Scientist: The target is a SnoaL-like domain-containing protein: MNLRKLLFLCLLLPAGNKIAADNKPVEETIIALERAAMDRWAKGDPDGFIELSTDDVVYIDPFLEQKFEGIDQLKELYETIRGKVEIDRYEFIRPVVQAAGGCAVLTYNFISYYKEEVHKWNCTEVYRLETSGKWKIIHTHWSLVKPLK

The starting binder is an antibody Fv: VH: EVQLVESGGGLVQPGGSLRLSCAASGFKFKFFTLNWVRQAPGKGLEWVGEIKDIPYSHTTHYAESVKGRFTISRDDSKNSLYLQMNSLKTEDTAVYYCARDDGPRLMFTGIKDRVFPWGQGTTVTVSS VL: DIVMTQTPLSLSVTPGQPASISCKSSQSLLDEYGYQLLNWVLQKPGQSPQRLIYEAKNRASGVPDRFSGSGSGTDFTLKISRVEAEDVGVYYCMQSLEGITFGQGTKLEIK

Here is the predicted structure of the unmutated complex.
Amino acid sequence: MNLRKLLFLCLLLPAGNKIAADNKPVEETIIALERAAMDRWAKGDPDGFIELSTDDVVYIDPFLEQKFEGIDQLKELYETIRGKVEIDRYEFIRPVVQAAGGCAVLTYNFISYYKEEVHKWNCTEVYRLETSGKWKIIHTHWSLVKPLK
Amino acid sequence: EVQLVESGGGLVQPGGSLRLSCAASGFKFKFFTLNWVRQAPGKGLEWVGEIKDIPYSHTTHYAESVKGRFTISRDDSKNSLYLQMNSLKTEDTAVYYCARDDGPRLMFTGIKDRVFPWGQGTTVTVSS
Amino acid sequence: DIVMTQTPLSLSVTPGQPASISCKSSQSLLDEYGYQLLNWVLQKPGQSPQRLIYEAKNRASGVPDRFSGSGSGTDFTLKISRVEAEDVGVYYCMQSLEGITFGQGTKLEIK
Repeated sequence: MNLRKLLFLCLLLPAGNKIAADNKPVEETIIALERAAMDRWAKGDPDGFIELSTDDVVYIDPFLEQKFEGIDQLKELYETIRGKVEIDRYEFIRPVVQAAGGCAVLTYNFISYYKEEVHKWNCTEVYRLETSGKWKIIHTHWSLVKPLK
Repeated sequence: EVQLVESGGGLVQPGGSLRLSCAASGFKFKFFTLNWVRQAPGKGLEWVGEIKDIPYSHTTHYAESVKGRFTISRDDSKNSLYLQMNSLKTEDTAVYYCARDDGPRLMFTGIKDRVFPWGQGTTVTVSS
Repeated sequence: DIVMTQTPLSLSVTPGQPASISCKSSQSLLDEYGYQLLNWVLQKPGQSPQRLIYEAKNRASGVPDRFSGSGSGTDFTLKISRVEAEDVGVYYCMQSLEGITFGQGTKLEIK
């Protein structure tokens, strides 16, 4: 069967098929993946995000002069904090997922608490549905919410 | 454990040169800004200069009192920081410390066991 | 250059009593990310310096909770709620916004 016939057949499938799943099930899946990785991070385990990220991941945050390209640079950075990060509690605020095809963009505001420290961030995570059927992070972008006063 | 060990201090004549080293261990050296700080006998602490980590292309900055005479360099493959001191003056007599910064800032800022290591110092004496 | 001015330059304290050290900078130490880049450093007799407080109010690892930092902008304070004999030494405030600049130091003694 050639690719053209397969494409025409997919277009005739009824609504609600998993081929057209770009609604709440995808959103819940992506948020659960992010939360699971963050729970590990909060206990000083960066491997949650490393395992969730692709080999070709791109990483940007406000403290890096240049973006990181590839998982090896990210692993090296995260090794500086392995076993050292501790978050008493955190909040994902208004997490939203916009999905199209095999791509999902997660955005959220983030608050982390450690003792008397309170830090606020905004995040964009881009997930791709891999051929394995797993959603993985291909791009992470953090920005800082400047504390007032 | 995190350690910084200075070496290369000694007695030198005014106008002479000396090279200090700082050997580092126990952390991912290339992601940390490093500083030289000195203390003349009976005086307070005085910053000498810094060399940034690899994300900032090892950019250096110096105190005005040492600009043009001192050069900071690093070798991330050897976990080593250097201070090349030229045209030494008697007022450069001091104990010289290397010191590490906080490290990279990261999201989710609860860092337990946060340390700011200093070496034990190496003494430079500039006299005729 | 950012100038750091400490007061007092000398402090004599009865054991168990509080101590307070003030530091003023010639310009705001607030960085573009909202961090106050003011630090407190202690040098005990015959020892290398050690950082007690970073980002104005956060204690470094192993620093007892009787040490606290406060302040913002150009005005900062280090407090010791109950001075102990091991607290003797010279205390420096230190800005890390543009290079590093130390205050003059405050010598803490037990009377």

Where do they meet?

Colleague: All structures and binding effects here are predictions, not experimental findings. H: and L: mark the antibody's heavy and light chains, each numbered sequentially; target residues have no prefix.

CDR-H3 reaches into a pocket lined by M38, W41, F110, W121 and W142, then pairs its backbone with K84 and E86. CDR-H1 lies against the helix around E76 and T80, while the light chain meets F63, E117 and L144.

Scientist: Should the H:F108A mutant be considered a downgrade from the start?

Colleague: No, a predicted upgrade, so it becomes the template for further swaps. This CDR-H3 phenylalanine sits among M38, W41, I87 and F110. Alanine touches only V85, while neighboring H:T109 gains a hydrogen bond to S112. The ring may be too bulky for the loop to settle well.

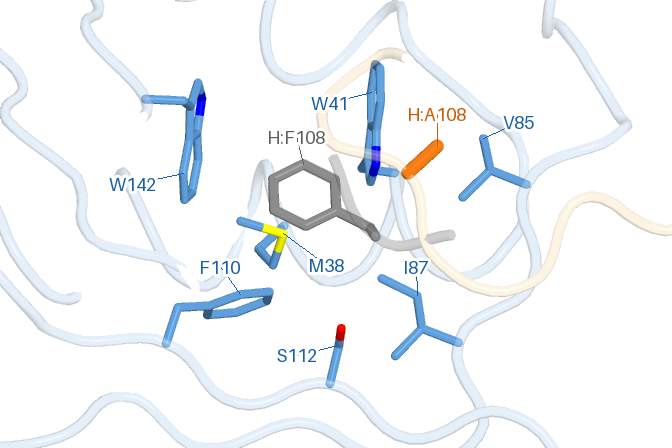
H:F108A near W41, V85 and F110, with the old side chain gray, the new one orange and target residues blue. These views use one predicted model apiece and draw its polar contacts as dashes; the text follows the consensus of the predictions, so the two can differ.

Scientist: Would H:K28I/H:Y56K/H:T109S hurt how the binder sticks?

Colleague: No, it is expected to help, and all three carry forward. Serine keeps threonine's hydrogen bond to S112 and adds bonds to that residue's backbone and to H119. In CDR-H1, H:I28 stays against E79 but trades T80 for E76. In CDR-H2, H:K56 rests on E65, which tyrosine only grazes. Serine's bonds plausibly help, though no swap is isolated.

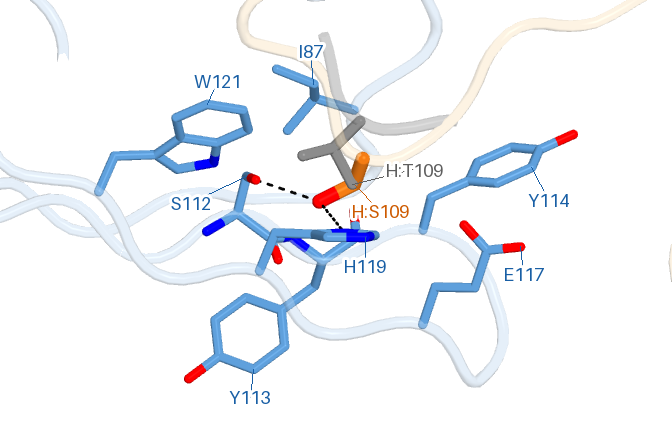
H:T109S beside target S112, Y114 and H119.

Scientist: Claim: H:I28S/H:A108P/H:S109T and the template bind about equally. True or false?

Colleague: False; the mutant is predicted to bind worse. Proline reaches into the pocket and bonds to W41 through its backbone, but H:M107 loses its own bond there. Threonine gives up serine's hydrogen bonds, and H:S28 only skims the helix.

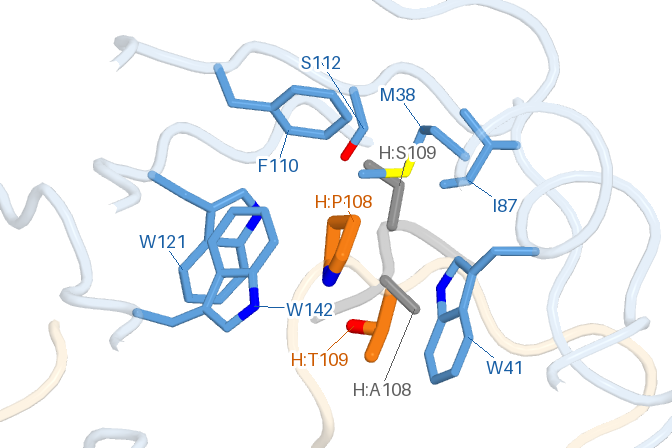
H:A108P/H:S109T with target W41, F110 and S112.

Scientist: Gain, loss or no change from H:L106H/H:G110F/L:Y33F/L:N58V?

Colleague: A predicted loss. Histidine bonds to T80 but leaves Y78, placing a polar ring in leucine's greasy niche by W41, L77 and I81. L:F33 lacks the hydroxyl that bonds to the P62 backbone, and L:V58 drifts from E117. H:F110 adds contact with Y114, yet the loop's bonds to W41 and the S112 side chain disappear. Any of these losses could matter.

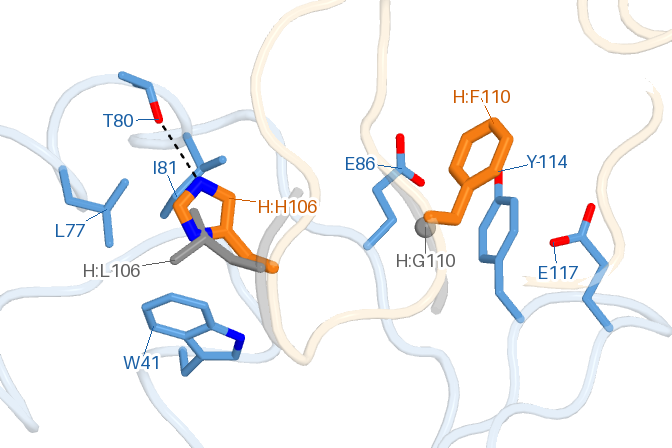
H:L106H/H:G110F with target W41, T80 and Y114.

Scientist: Can you tell me whether H:A108K/H:D113Y/L:Y33W damages the interface?

Colleague: Yes, modelled binding suffers. Lysine puts a charge among M38, W41, F49, F110 and W142, probably a costly burial, and H:M107 loses hold of M38 and W41. L:W33 touches P62 without tyrosine's hydrogen bond. H:Y113, like the aspartate, remains peripheral near K84.

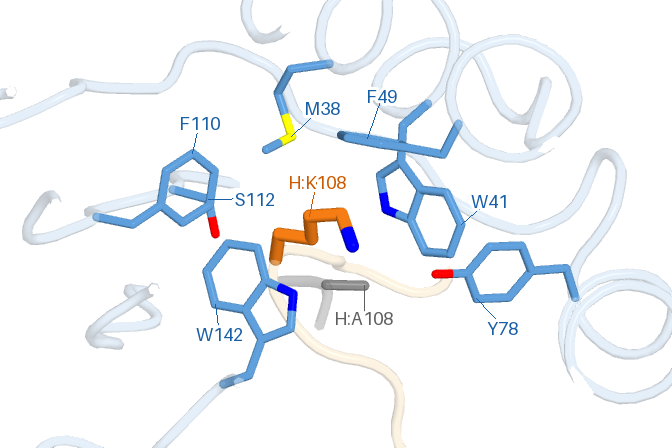
H:A108K among target W41, F49, F110 and W142.

Scientist: Does binding survive H:M107A/H:G110P/L:N58K intact?

Colleague: Yes, and it is predicted to improve greatly, making this the template. Alanine gives up methionine's reach to M38, W41 and F110 but keeps W121 and W142. Its backbone now bonds to D61, while H:A108 takes over the bond to W41. Proline retains the backbone pairing with E86, adds I87 and Y114, and may stiffen the loop. In CDR-L2, lysine turns a glancing contact with E117 into a salt bridge. The credit cannot be divided among them.

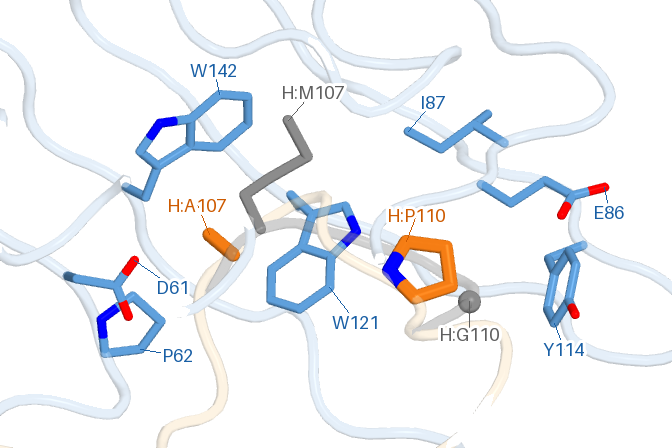
H:M107A/H:G110P with target D61, E86, Y114 and W142.

Scientist: Is H:F31P/H:P55L/H:G103E/L:A56V a downgrade?

Colleague: No, a computed upgrade, and the new template. Glutamate forms a salt bridge to K84 where glycine offers no lasting contact. H:P31 keeps only T80 from phenylalanine's broad footprint, while H:L55 settles onto the vacated F68. L:V56 stays off the target, as alanine does. H:L106 also gains W41, Y59 and I81, so better loop seating may contribute.

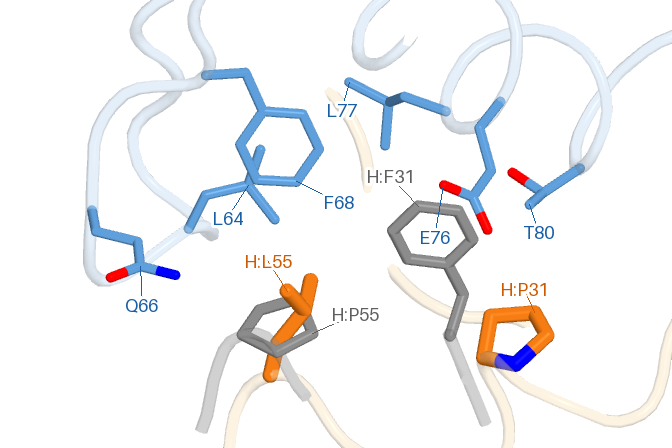
H:F31P/H:P55L near target F68, L77 and T80.

Scientist: Would H:R105I hurt binding?

Colleague: Yes, it is predicted to hurt, so arginine stays. Both side chains lie against F63, but with isoleucine, adjacent H:L106 loses W41, Y59 and D61. Branching close to the backbone may shift the loop.

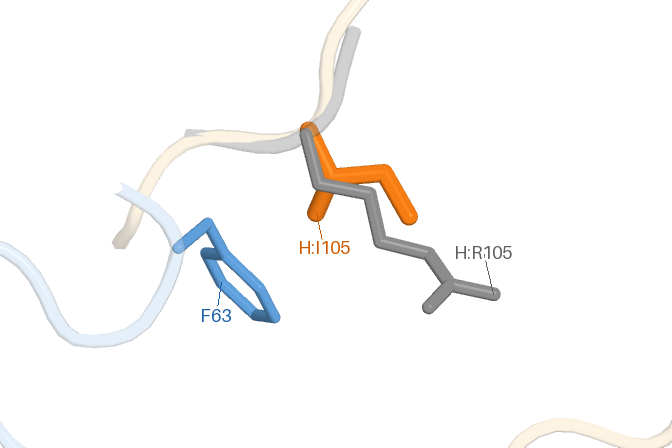
H:R105I beside target F63.

Scientist: True or false: H:I28T/H:K56N/L:Y35L binds about as well as the template?

Colleague: False; its computed binding is weaker. Leucine loses the CDR-L1 tyrosine's contacts with F63 and P147, surfaces that suit an aromatic ring. H:T28 lets go of E79, and H:L106 of I81. H:N56 merely brushes E65, replacing a lysine that by now has no stable partner.

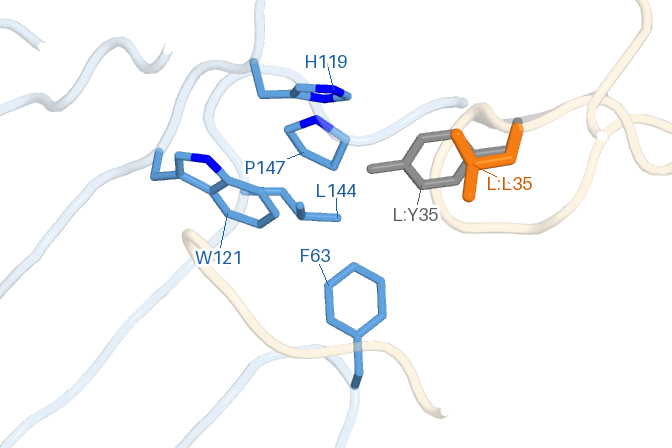
L:Y35L near target F63 and P147.

Scientist: Gain, loss or no change from H:R105W/H:K112F/L:Y54N/L:K58R?

Colleague: A large predicted loss. The mutant cannot be placed reliably, so its contacts are unknown. In the template, H:R105 meets F63, H:K112 and L:K58 form salt bridges to E86 and E117, and framework L:Y54 grazes E117. Phenylalanine cannot keep the E86 bridge, but that is only one possible cause.

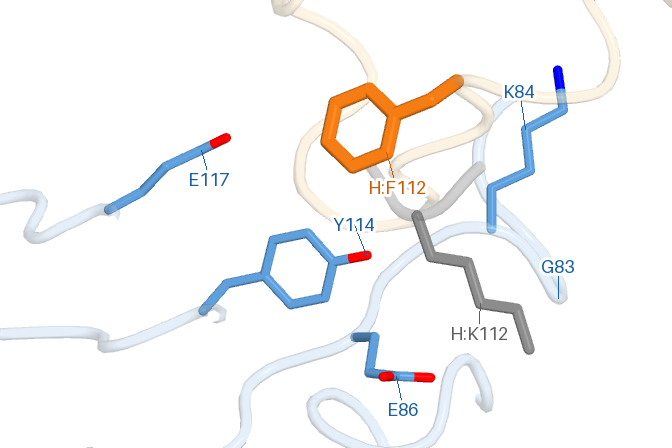
H:K112F laid onto the template's pose, near target K84, E86 and Y114.

Scientist: Could you say whether H:P31R damages the interface?

Colleague: Yes, binding is expected to suffer. Arginine keeps T80 and adds a salt bridge to E76, but H:L106 loses W41 and Y59, and H:R100 comes close to the similarly charged K84. Those costs seem to outweigh the new bridge.

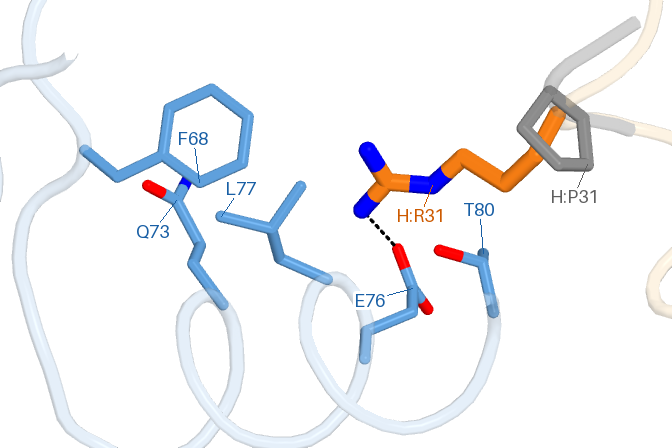
H:P31R beside target E76 and T80.

Scientist: Does binding come through H:L55P/H:A107M/H:A108P intact?

Colleague: No, it weakens sharply in the prediction. Methionine still touches W121 and W142 but lacks alanine's backbone bond to D61, and H:L106 loses D61 too. H:P108 keeps the W41 bond and adds M38, while H:P55 leaves F68 for Q66. Crowding at the loop tip is a plausible contributor.

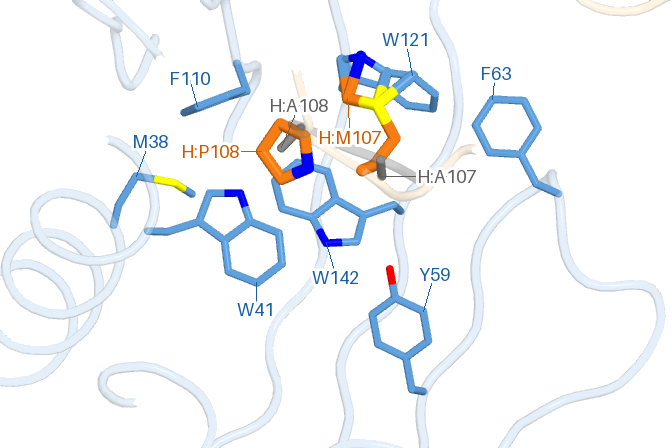
H:A107M/H:A108P among target M38, W41, W121 and W142.

Scientist: Should we count H:P110M/L:L30R/L:E32R/L:G34S as a downgrade?

Colleague: Yes, a steep predicted one. Methionine preserves the E86 pairing and spreads onto S112, E117 and H119, but lacks proline's rigidity. In CDR-L1, L:R32 loses the backbone bond to K146, L:R30 loses a faint touch on K149, and L:S34 stays marginal. H:L106 again leaves D61. Arginines may be unwelcome beside the target's lysine-bearing tail.

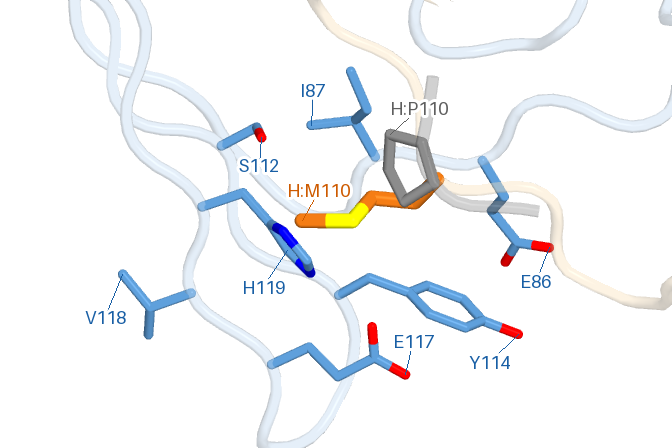
H:P110M with target E86, Y114 and H119.

Scientist: Would H:L55R/H:R105N/L:L30V/L:E32K hurt the binder's grip?

Colleague: Yes, it is predicted to hurt badly. H:R55 and H:N105 still meet F68 and F63 respectively, but H:L106 slips from Y59 and D61. L:V30 loses the slight K149 contact, and L:K32 the K146 bond. Reversing the glutamate's charge could again be repulsive, though other swaps accompany it both times.

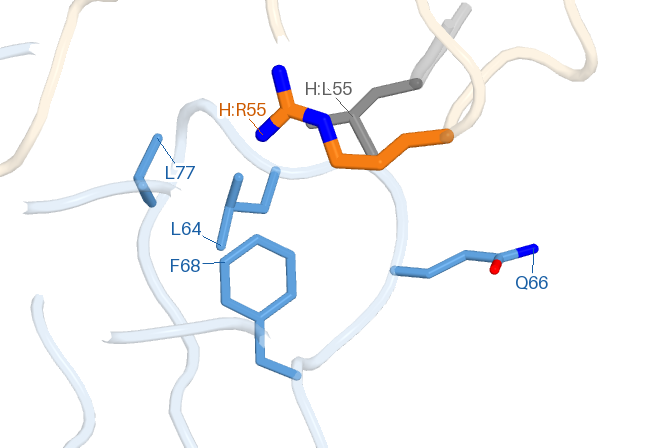
H:L55R near target L64, F68 and L77.

Scientist: Claim: H:A108F and the template bind about equally. True or false?

Colleague: False; modelled binding is far worse. The ring touches more of the pocket, including M38 and W121, but alanine's backbone bond to W41 goes. Although H:S109 picks up a bond to W41, H:L106 loses Y59 and D61. Bulk here apparently unseats the loop.

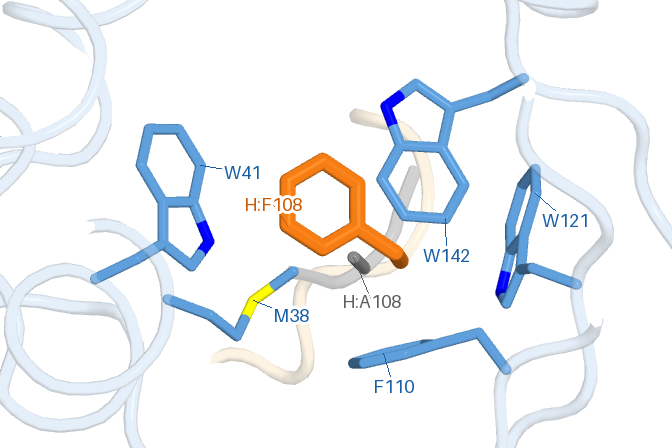
H:A108F among target W41, F110, W121 and W142.

Scientist: Which design comes out best overall?

Colleague: The template carrying H:K28I/H:F31P/H:P55L/H:Y56K/H:G103E/H:M107A/H:F108A/H:T109S/H:G110P/L:A56V/L:N58K, predicted to bind far better than the start, with a confidently modelled interface.

Its sequence is: VH: EVQLVESGGGLVQPGGSLRLSCAASGFIFKPFTLNWVRQAPGKGLEWVGEIKDILKSHTTHYAESVKGRFTISRDDSKNSLYLQMNSLKTEDTAVYYCARDDEPRLAASPIKDRVFPWGQGTTVTVSS VL: DIVMTQTPLSLSVTPGQPASISCKSSQSLLDEYGYQLLNWVLQKPGQSPQRLIYEVKKRASGVPDRFSGSGSGTDFTLKISRVEAEDVGVYYCMQSLEGITFGQGTKLEIK

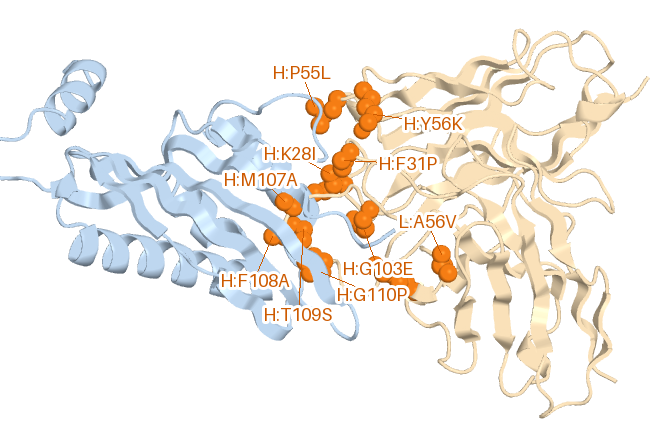
The whole final complex, target pale blue and binder pale orange, with side chains that differ from the start as orange spheres.

Scientist: What does this target want from a binder?

Colleague: The predictions favor a compact CDR-H3 tip in the aromatic pocket: hydrophobic H:L106, then small H:A107 and H:A108, whose backbones bond to D61 and W41. The evidence is clearest for H:A108, which is compared alone with phenylalanine in both directions. Small, polar H:S109 and rigid H:P110 arrive with other swaps, so their support is less direct.

Around the pocket, the favored design matches charges, pairing H:E103 with K84, H:K112 with E86, H:K30 with E76 and L:K58 with E117. Aliphatic H:L55 covers F68, while H:R105 and the aromatic L:Y33 and L:Y35 surround F63.

The predictions argue against bulk or charge replacing H:A108, isoleucine replacing H:R105, arginine replacing H:P31 and, more tentatively, positive charge in CDR-L1 near K146. Be wary of extra contacts that come at the cost of H:L106's seating or the tip's backbone hydrogen bonds.